Antibody side chains against an ANTAR domain-containing protein

The target is an ANTAR domain-containing protein from Kribbella steppae: MTVDDHGGSDRQPDDELDHPLVDSRETAALREQATEVLARYHQIELAEAAMLLFVLAEYRDCSVDALAVEVLRKAAARRATPDEPAS

The starting binder is an antibody Fv: VH: EVQLVESGGALVQPGRSLRLSCAASGFTFSNSAMHWVRQAPGKGLEWVSGINASGSTTGYADSVKGRFTISRDNAKNSLYLQVNSLRAEDTALYYCVKSRFNDDEDLYRIHILGYWGQGTLVTVSS VL: DIVMTQFPLSLPVTPGEPASISCRSSQSLSPNGKVYFLDWYLQKPGQSPQLLIYLASNRFSGVPDRFSGSGSGTDFTLKISRVEAEDVGVYYCMQSFEGFTFGQGTRLEIK

Predicted complex (target, then binder):
Amino acid sequence: MTVDDHGGSDRQPDDELDHPLVDSRETAALREQATEVLARYHQIELAEAAMLLFVLAEYRDCSVDALAVEVLRKAAARRATPDEPAS
Amino acid sequence: EVQLVESGGALVQPGRSLRLSCAASGFTFSNSAMHWVRQAPGKGLEWVSGINASGSTTGYADSVKGRFTISRDNAKNSLYLQVNSLRAEDTALYYCVKSRFNDDEDLYRIHILGYWGQGTLVTVSS
Amino acid sequence: DIVMTQFPLSLPVTPGEPASISCRSSQSLSPNGKVYFLDWYLQKPGQSPQLLIYLASNRFSGVPDRFSGSGSGTDFTLKISRVEAEDVGVYYCMQSFEGFTFGQGTRLEIK
């Protein structure tokens, strides 16, 4: 095939390899982890936390996956504080 | 179990002031937005005021702006409503209310009136 | 300001029969047409209000599945599939999209 099927790529043979998304199972795992974080933080059940993840994404006008990453990053930052304030 | 116990309601004359208090327990008070809602005898519900978890953002119904001040003391797990220049139409049972979800100011603010106290009665009568 | 209007204001129901309560807002309660900031409360006689349904259709913890909420845009409905004696009280809708506004209430009574 002489004409590039992918358009815009100098050296790209397959569309799947050029996409920024890597693995739908990886993104699903991120959503599940974020859902668990939300469930613990808000003290709610997983089904409610999953709905809340979508509500937050819609409110923020961003993808659910982008919000899931932010939720996980924030949770990791909370655990990493070496000098906790006095209660 | 979320517990909210209001106090400070009284029978007072018009123009007087009261401070309403709400003692909170059974949850991390400093993570939660809080609200005051009132109900005049035999009438419906009216939202009065709200405050975010840190206390940095407050809101008021038009009917009470300039006369009422919401505040919180996170070290004492307590919510307050200073009610000044009281009028007959302020006569109501005042409820302390906790938001369903914890406040997440970095991501968003969603306020659902999930948990209600038993109320404290303010009666304004000459 | 958003105006919330409930229908009917009084609702007598025979036990075991369904009930339906409507709530209408003066403007859309959604930033995106997908999530609606409309909640339902029940105030039983002599009690504090209790949350039943939030964000139009989500049942709060402990609420029986005979309660359901639906709607979009400006029109919302609370349904009780089979009314029980304990369901007596005043039902309120509330919007939390722009400020906080309750409807007038619907008194549900057993006839």
């Amino acid at each position: 095939m002489t004409v590039d099927d992918h358009g815009g790529s100098d050296r790209q043979p397959d569309d799947e390899l050029d996409h920024p998304l890597v693995d739908s199972r990886e993104t699903a795992a991120l959503r599940e982890q974020a859902t668990e974080v939300l469930a613990r933080y808000h003290q709610i059940e997983l089904a409610e936390a999953a709905m809340l993840l979508f509500v937050l994404a819609e409110y923020r006008d961003c993808s659910v996956d982008a919000l899931a990453v932010e939720v996980l990053r924030k949770a990791a930052a909370r655990r990493a504080t070496p000098d906790e304030p006095a209660s | 179990e979320v517990q909210l116990v209001e106090s400070g309601g009284a029978l007072v004359q018009p123009g007087r002031s009261l401070r309403l208090s709400c003692a909170a327990s059974g949850f991390t008070f400093s993570n939660s937005a809080m609200h005051w809602v009132r109900q005049a005898p035999g009438k419906g519900l009216e939202w009065v005021s709200g405050i975010n978890a840190s206390g940095s953002t407050t809101g008021y119904a038009d009917s009470v702006k300039g006369r009422f001040t919401i505040s919180r003391d996170n070290a004492k797990n307590s919510l307050y409503l200073q009610v000044n220049s009281l009028r007959a139409e302020d006569t109501a049972l005042y409820y302390c209310v906790k938001s369903r979800f914890n406040d997440d100011e970095d991501l968003y603010r969603i306020h659902i009136l999930g948990y209600w106290g038993q109320g404290t009665l303010v009666t304004v009568s000459s | 300001d958003i105006v919330m209007t409930q229908f009917p204001l009084s609702l007598p129901v025979t036990p075991g029969e369904p009930a339906s309560i409507s709530c209408r807002s003066s403007q859309s309660l959604s930033p995106n047409g997908k999530v609606y900031f409309l909640d339902w409360y029940l105030q039983k006689p002599g009690q504090s209000p209790q949350l039943l349904i939030y964000l139009a259709s989500n049942r709060f913890s402990g609420v029986p599945d005979r309660f359901s909420g639906s709607g979009s845009g400006t029109d919302f409905t609370l349904k009780i599939s089979r009314v029980e004696a304990e369901d007596v009280g005043v039902y309120y809708c509330m919007q939390s999209f722009e400020g906080f506004t309750f409807g007038q209430g619907t008194r549900l009574e057993i006839k």

The site is largely helical. CDR-H3 meets target Tyr41, His42, Ile44 and Leu52 and offers acidic side chains to Lys74, while VL lies along Glu48, Met51, Val55, Glu58 and Tyr59. Binder residues carry the prefix VH or VL, unprefixed residues belong to the target, and numbering is sequential along each chain. Each variant is compared with the parent sequence, the best design up to that point. All structures and binding outcomes are computational estimates, and none has been measured.

The pair VH Phe101→Ile and VH Leu107→Phe is predicted to be tolerated without benefit, so the parent sequence stays. The smaller VH Ile101 keeps His42 and Leu52 but gives up Ile44 and Glu48, while VH Phe107 leaves Arg60 for Leu67, Glu70, Val71 and Lys74. Gains and losses may cancel.

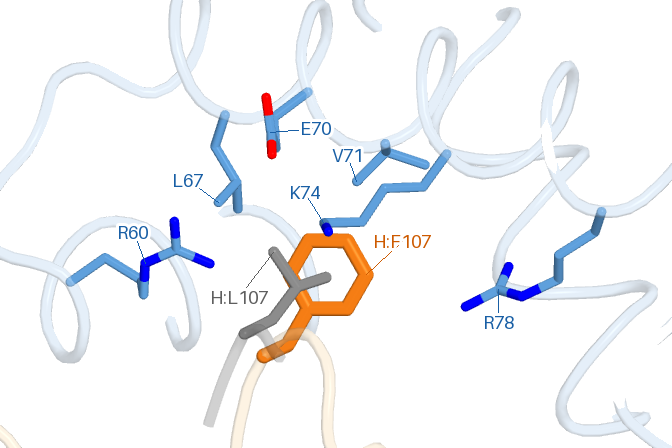
VH Leu107→Phe, with the old side chain gray, the new one orange, and target residues including Arg60, Leu67 and Lys74 blue. In every panel, a dashed line is a polar contact in that particular model; the discussion ignores those that don't recur across predictions.

Combining VH Asn102→Gly with VL Lys34→Tyr is predicted to impair binding. The edits remove a side-chain hydrogen bond to the Tyr41 backbone and a salt bridge to Glu58, respectively. Either loss could matter, but the variant cannot be placed reliably on the target.

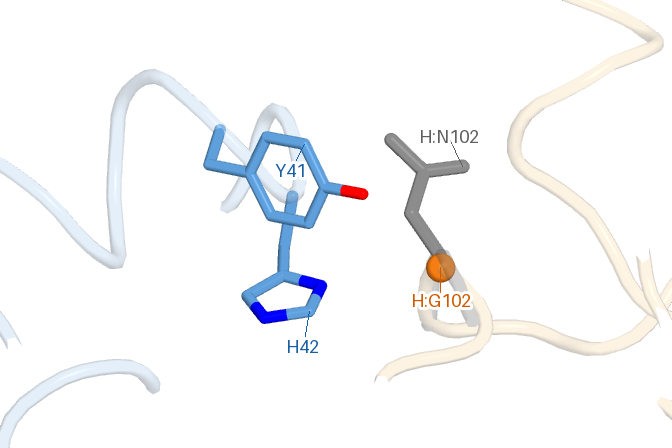
VH Asn102→Gly, overlaid on the parent pose beside target Tyr41 and His42.

VH Tyr108→Gly with VL Asn32→Lys is predicted to be advantageous, and this variant becomes the parent sequence. Glycine surrenders most of the packing against Leu56 and Tyr59, but the binder shifts and VH Ile110 reaches Leu56. Where VL Asn32 hydrogen-bonded to Glu58, lysine makes a backbone hydrogen bond to it and adds a salt bridge to Asp61. Extra room and charge pairing could both contribute.

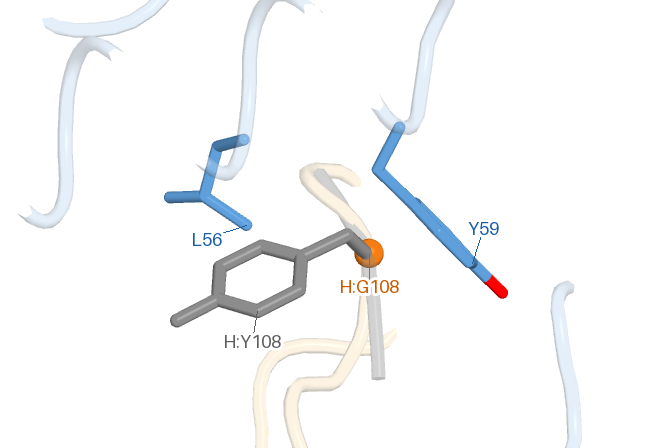
VH Tyr108→Gly near target Leu56 and Tyr59, with the old binder overlaid on the new pose.

VL Ser30→Tyr is predicted to be damaging. Serine only grazes Glu58, and the larger ring finds no lasting partner. The cost may be indirect: in the shifted pose, VL Lys32 loses its backbone hydrogen bond to Glu58 and its packing against Asp61.

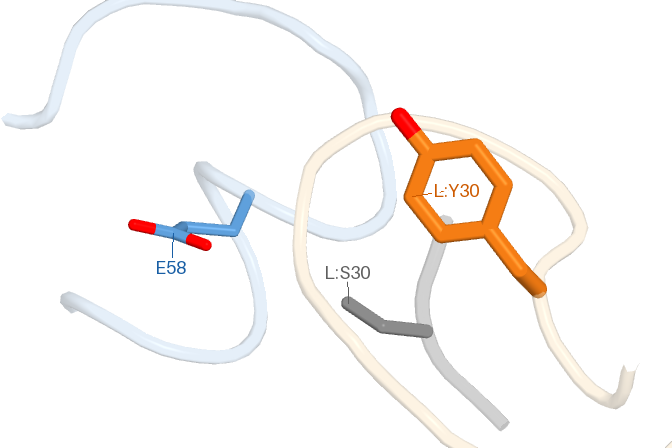
VL Ser30→Tyr beside target Glu58.

Together, VH Asn31→His and VH Arg100→Leu are predicted to improve binding, and both are carried forward. VH residue 31 skims Tyr41 before and after. Leucine trades arginine's salt bridge with Glu48 for faint contact with His42 and Ile44. As the binder resettles, VH Thr28 hydrogen-bonds to Gln43 and VH Asp106 pairs with Arg60, which may outweigh the lost bridge. Neither edit can be credited alone.

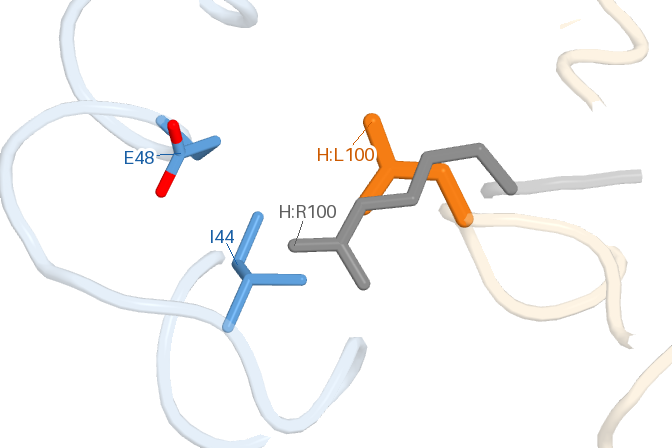
VH Arg100→Leu beside target Ile44 and Glu48.

With VL Asn58→Val, binding is predicted to be severely impaired. Asparagine rests against Met51, and although valine might seem a natural partner for methionine, no dependable pose emerges. The amide's shape or polarity may matter here.

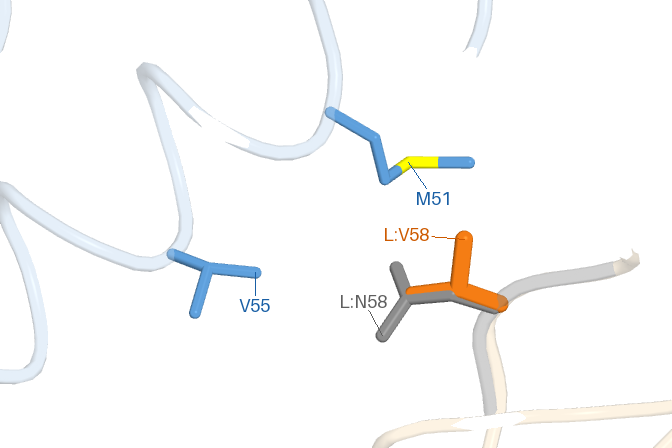
VL Asn58→Val, overlaid on the parent pose near target Met51 and Val55.

VH Ser54→Asp is predicted to be advantageous and joins the parent sequence. Neither side chain holds a stable target contact from this CDR-H2 position, and VL Val35 and VL Leu55 lose their packing against Val55. The contacts do not explain the gain.

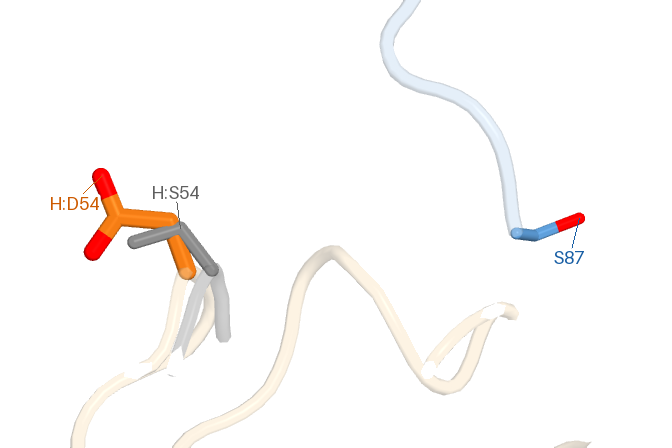
VH Ser54→Asp with target Ser87.

The edit VH Leu100→Asp is predicted to be strongly damaging. Leucine sits loosely by His42, Ile44 and Glu48. Aspartate presses against Ile44 but brings its negative charge close to Glu48, and in the altered pose VH Asn102 loses its hydrogen bond to the Tyr41 backbone. Charge repulsion is a plausible cause, since arginine and leucine are both accommodated here.

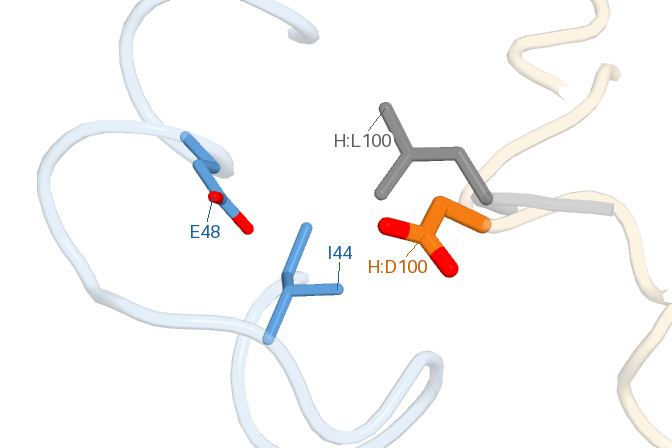
VH Leu100→Asp beside target Ile44 and Glu48.

A variant carrying VH Ile110→Trp and VL Lys32→Tyr is predicted to impair binding greatly. Tryptophan extends isoleucine's contact with Tyr59 to Leu52, Val55 and Leu56. Tyrosine lies against Glu58 and Asp61, whereas the lysine by now only brushes Tyr59. The binder moves, however, breaking the VH Arg109 backbone hydrogen bond to Tyr59 and the VL Lys34 salt bridge to Asp61. Added bulk may displace more useful polar contacts.

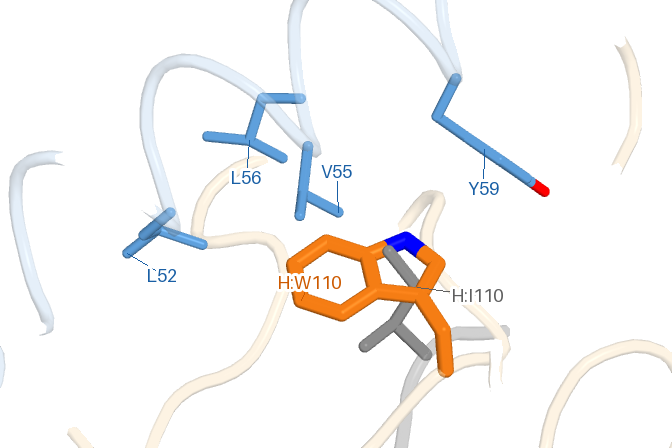
VH Ile110→Trp among target Leu52, Val55, Leu56 and Tyr59.

In CDR-H1, VH Phe27→Ile is predicted to be damaging. Both residues make only marginal contact with Gln43, so the interface offers little explanation. The pose changes, and one possibility is that the ring supports the loop's shape.

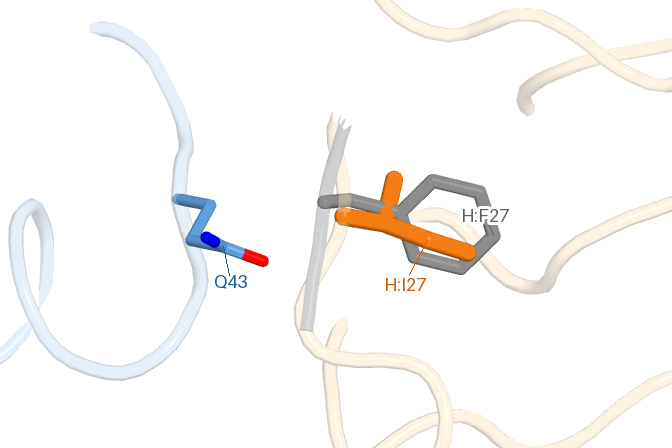
VH Phe27→Ile near target Gln43, with the old binder overlaid on the new pose.

Pairing VH Asn102→Gln with VL Phe37→Arg is predicted to be highly damaging. The longer amide keeps His42 but hydrogen-bonds to Gln43 instead of the Tyr41 backbone. Arginine replaces aromatic packing against Tyr59 with a hydrogen bond, and the VH Asp106 bridge to Arg60 disappears as the binder shifts. Either exchange could be responsible.

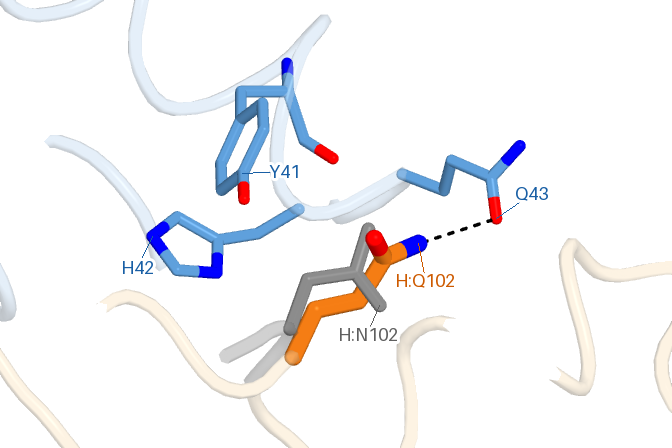
VH Asn102→Gln beside target Tyr41, His42 and Gln43.

For VL Phe60→Asn with VL Ser61→His, the prediction is sharply impaired binding. In the parent sequence both positions hold Glu48, phenylalanine by packing and serine through backbone and side-chain hydrogen bonds. The variant has no trustworthy pose, so disruption of this arrangement remains an inference.

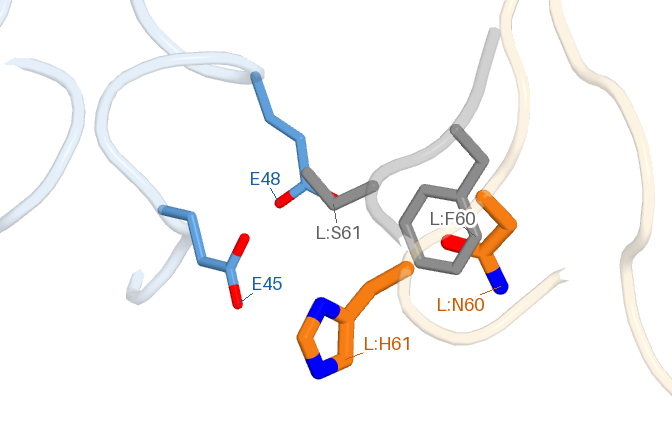
VL Phe60→Asn and VL Ser61→His near target Glu45 and Glu48.

VH Leu107→Trp plus VH Gly108→Tyr is predicted to be severely damaging. The original residues touch the target only lightly. Tryptophan now meets Leu56, Arg60, Leu67, Glu70 and Lys74, while tyrosine packs against Tyr59 and bonds to its backbone. Yet VH Asp106 loses its bridge to Arg60 and VH Arg109 its bond to Tyr59, suggesting that the large rings push CDR-H3 out of position.

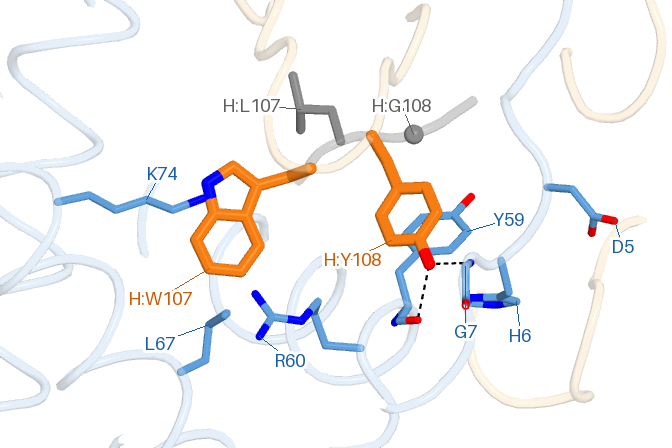
VH Leu107→Trp and VH Gly108→Tyr near target Tyr59, Arg60, Leu67 and Lys74, with the old binder overlaid on the new pose.

Introducing VH Gly108→Phe alongside VL Phe37→Leu is predicted to impair binding heavily. The new VH ring engages Tyr59, which glycine hardly reaches, but VL Leu37 no longer holds that residue and the VH Arg109 backbone bond to it is lost. A ring supplied by VH apparently does not substitute for the VL ring, though the edits are not separated.

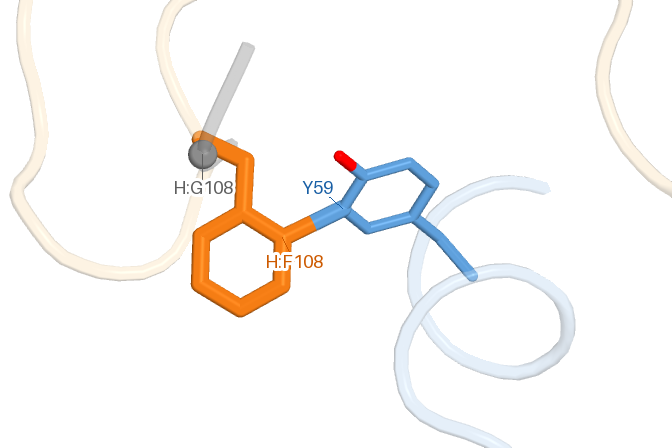
VH Gly108→Phe beside target Tyr59.

When VH Leu107→Trp accompanies VL Phe60→Gln, the result is predicted to be strongly damaging. One edit enlarges a residue sitting loosely by His42, Leu52, Leu56 and Tyr59, and the other removes the ring against Glu48. Without a reliable pose, crowding and lost packing both remain possible causes.

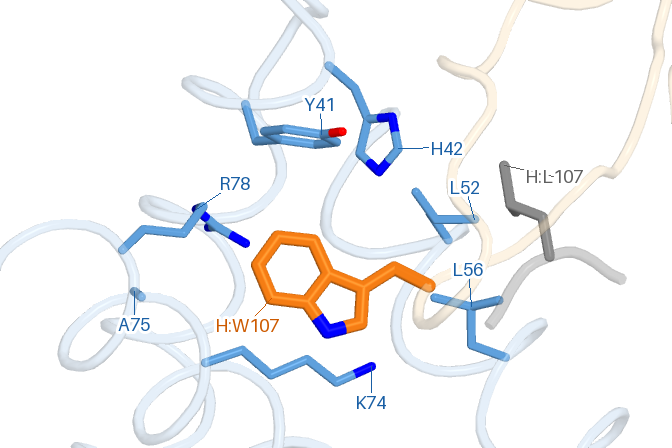
VH Leu107→Trp, overlaid on the parent pose near target His42, Leu52, Leu56 and Lys74.

VL Lys32→Phe and VL Phe37→Ser together are predicted to impair binding greatly. Neither new residue keeps a consistent target contact. The lysine is peripheral to Tyr59 whereas VL Phe37 packs directly against it, so losing that ring is the likelier explanation, although it is not tested alone.

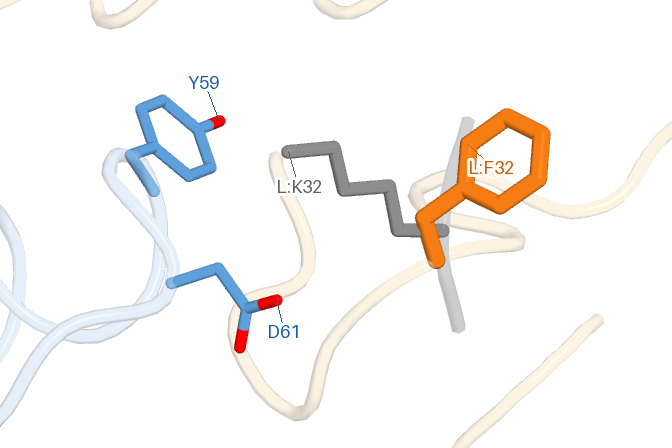
VL Lys32→Phe near target Tyr59 and Asp61.

VH Ser30→Asn is predicted to be tolerated, with no gain, and is not kept. Neither small polar residue engages the target steadily. Neighboring VH His31 loses its packing against Pro85, which suggests that this contact contributes little.

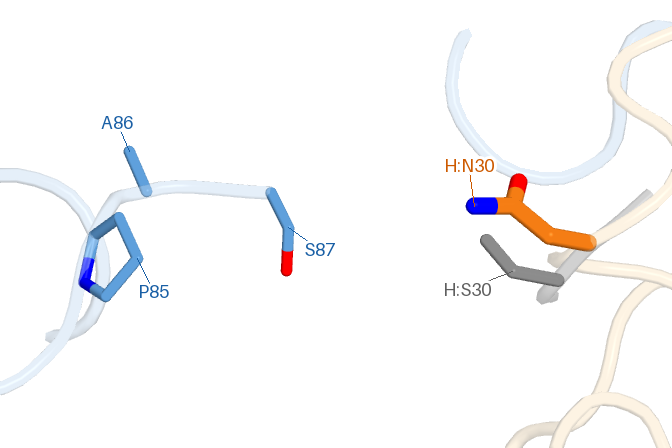
VH Ser30→Asn with target Pro85, Ala86 and Ser87.

VL Arg59→Ile is predicted to be neutral, leaving the parent sequence as it is. Both residues merely skirt Glu48 and Met51, which may be why exchanging a charge for a hydrophobic group matters so little.

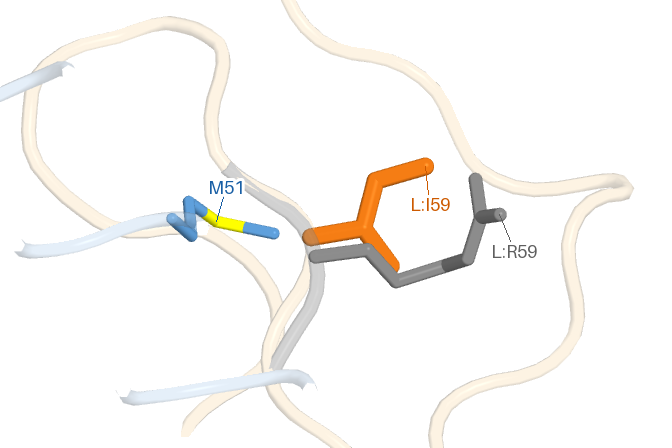
VL Arg59→Ile near target Met51.

The best design carries VH Asn31→His, VH Ser54→Asp, VH Arg100→Leu, VH Tyr108→Gly and VL Asn32→Lys. Its interface is modelled with confidence, and together these edits are predicted to improve binding greatly over the start.

Its sequence is: VH: EVQLVESGGALVQPGRSLRLSCAASGFTFSHSAMHWVRQAPGKGLEWVSGINADGSTTGYADSVKGRFTISRDNAKNSLYLQVNSLRAEDTALYYCVKSLFNDDEDLGRIHILGYWGQGTLVTVSS VL: DIVMTQFPLSLPVTPGEPASISCRSSQSLSPKGKVYFLDWYLQKPGQSPQLLIYLASNRFSGVPDRFSGSGSGTDFTLKISRVEAEDVGVYYCMQSFEGFTFGQGTRLEIK

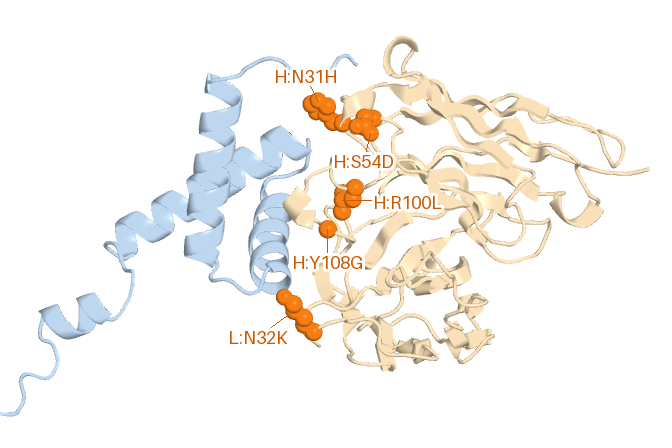
The whole final complex, with the target pale blue, the binder pale orange and the side chains that differ from the start as orange spheres.

Around target Tyr41 to Ile44, the predictions favor a hydrophobic residue at VH 101, the short amide of VH Asn102 and hydrogen bonding from VH Thr28. Around Tyr59, they favor aromatic VL Phe37, aliphatic VH Ile110 and the backbone bond from VH Arg109, with glycine at VH 108. Much of this evidence comes from paired edits. Complementary charges complete the modelled interface, with VH Asp106 facing Arg60 and Lys74 and VL Lys34 facing Asp61.

At Glu48 and Met51, the predictions favor keeping the rings of VL Tyr54 and VL Phe60 and the small polar side chains of VL Asn58 and VL Ser61. They also prefer VH Phe27 and VH Asp54, for reasons the contacts leave open. They disfavor an acid at VH 100 beside Glu48, and extra bulk in CDR-H3 or CDR-L1 that gains packing at the expense of established hydrogen bonds and salt bridges.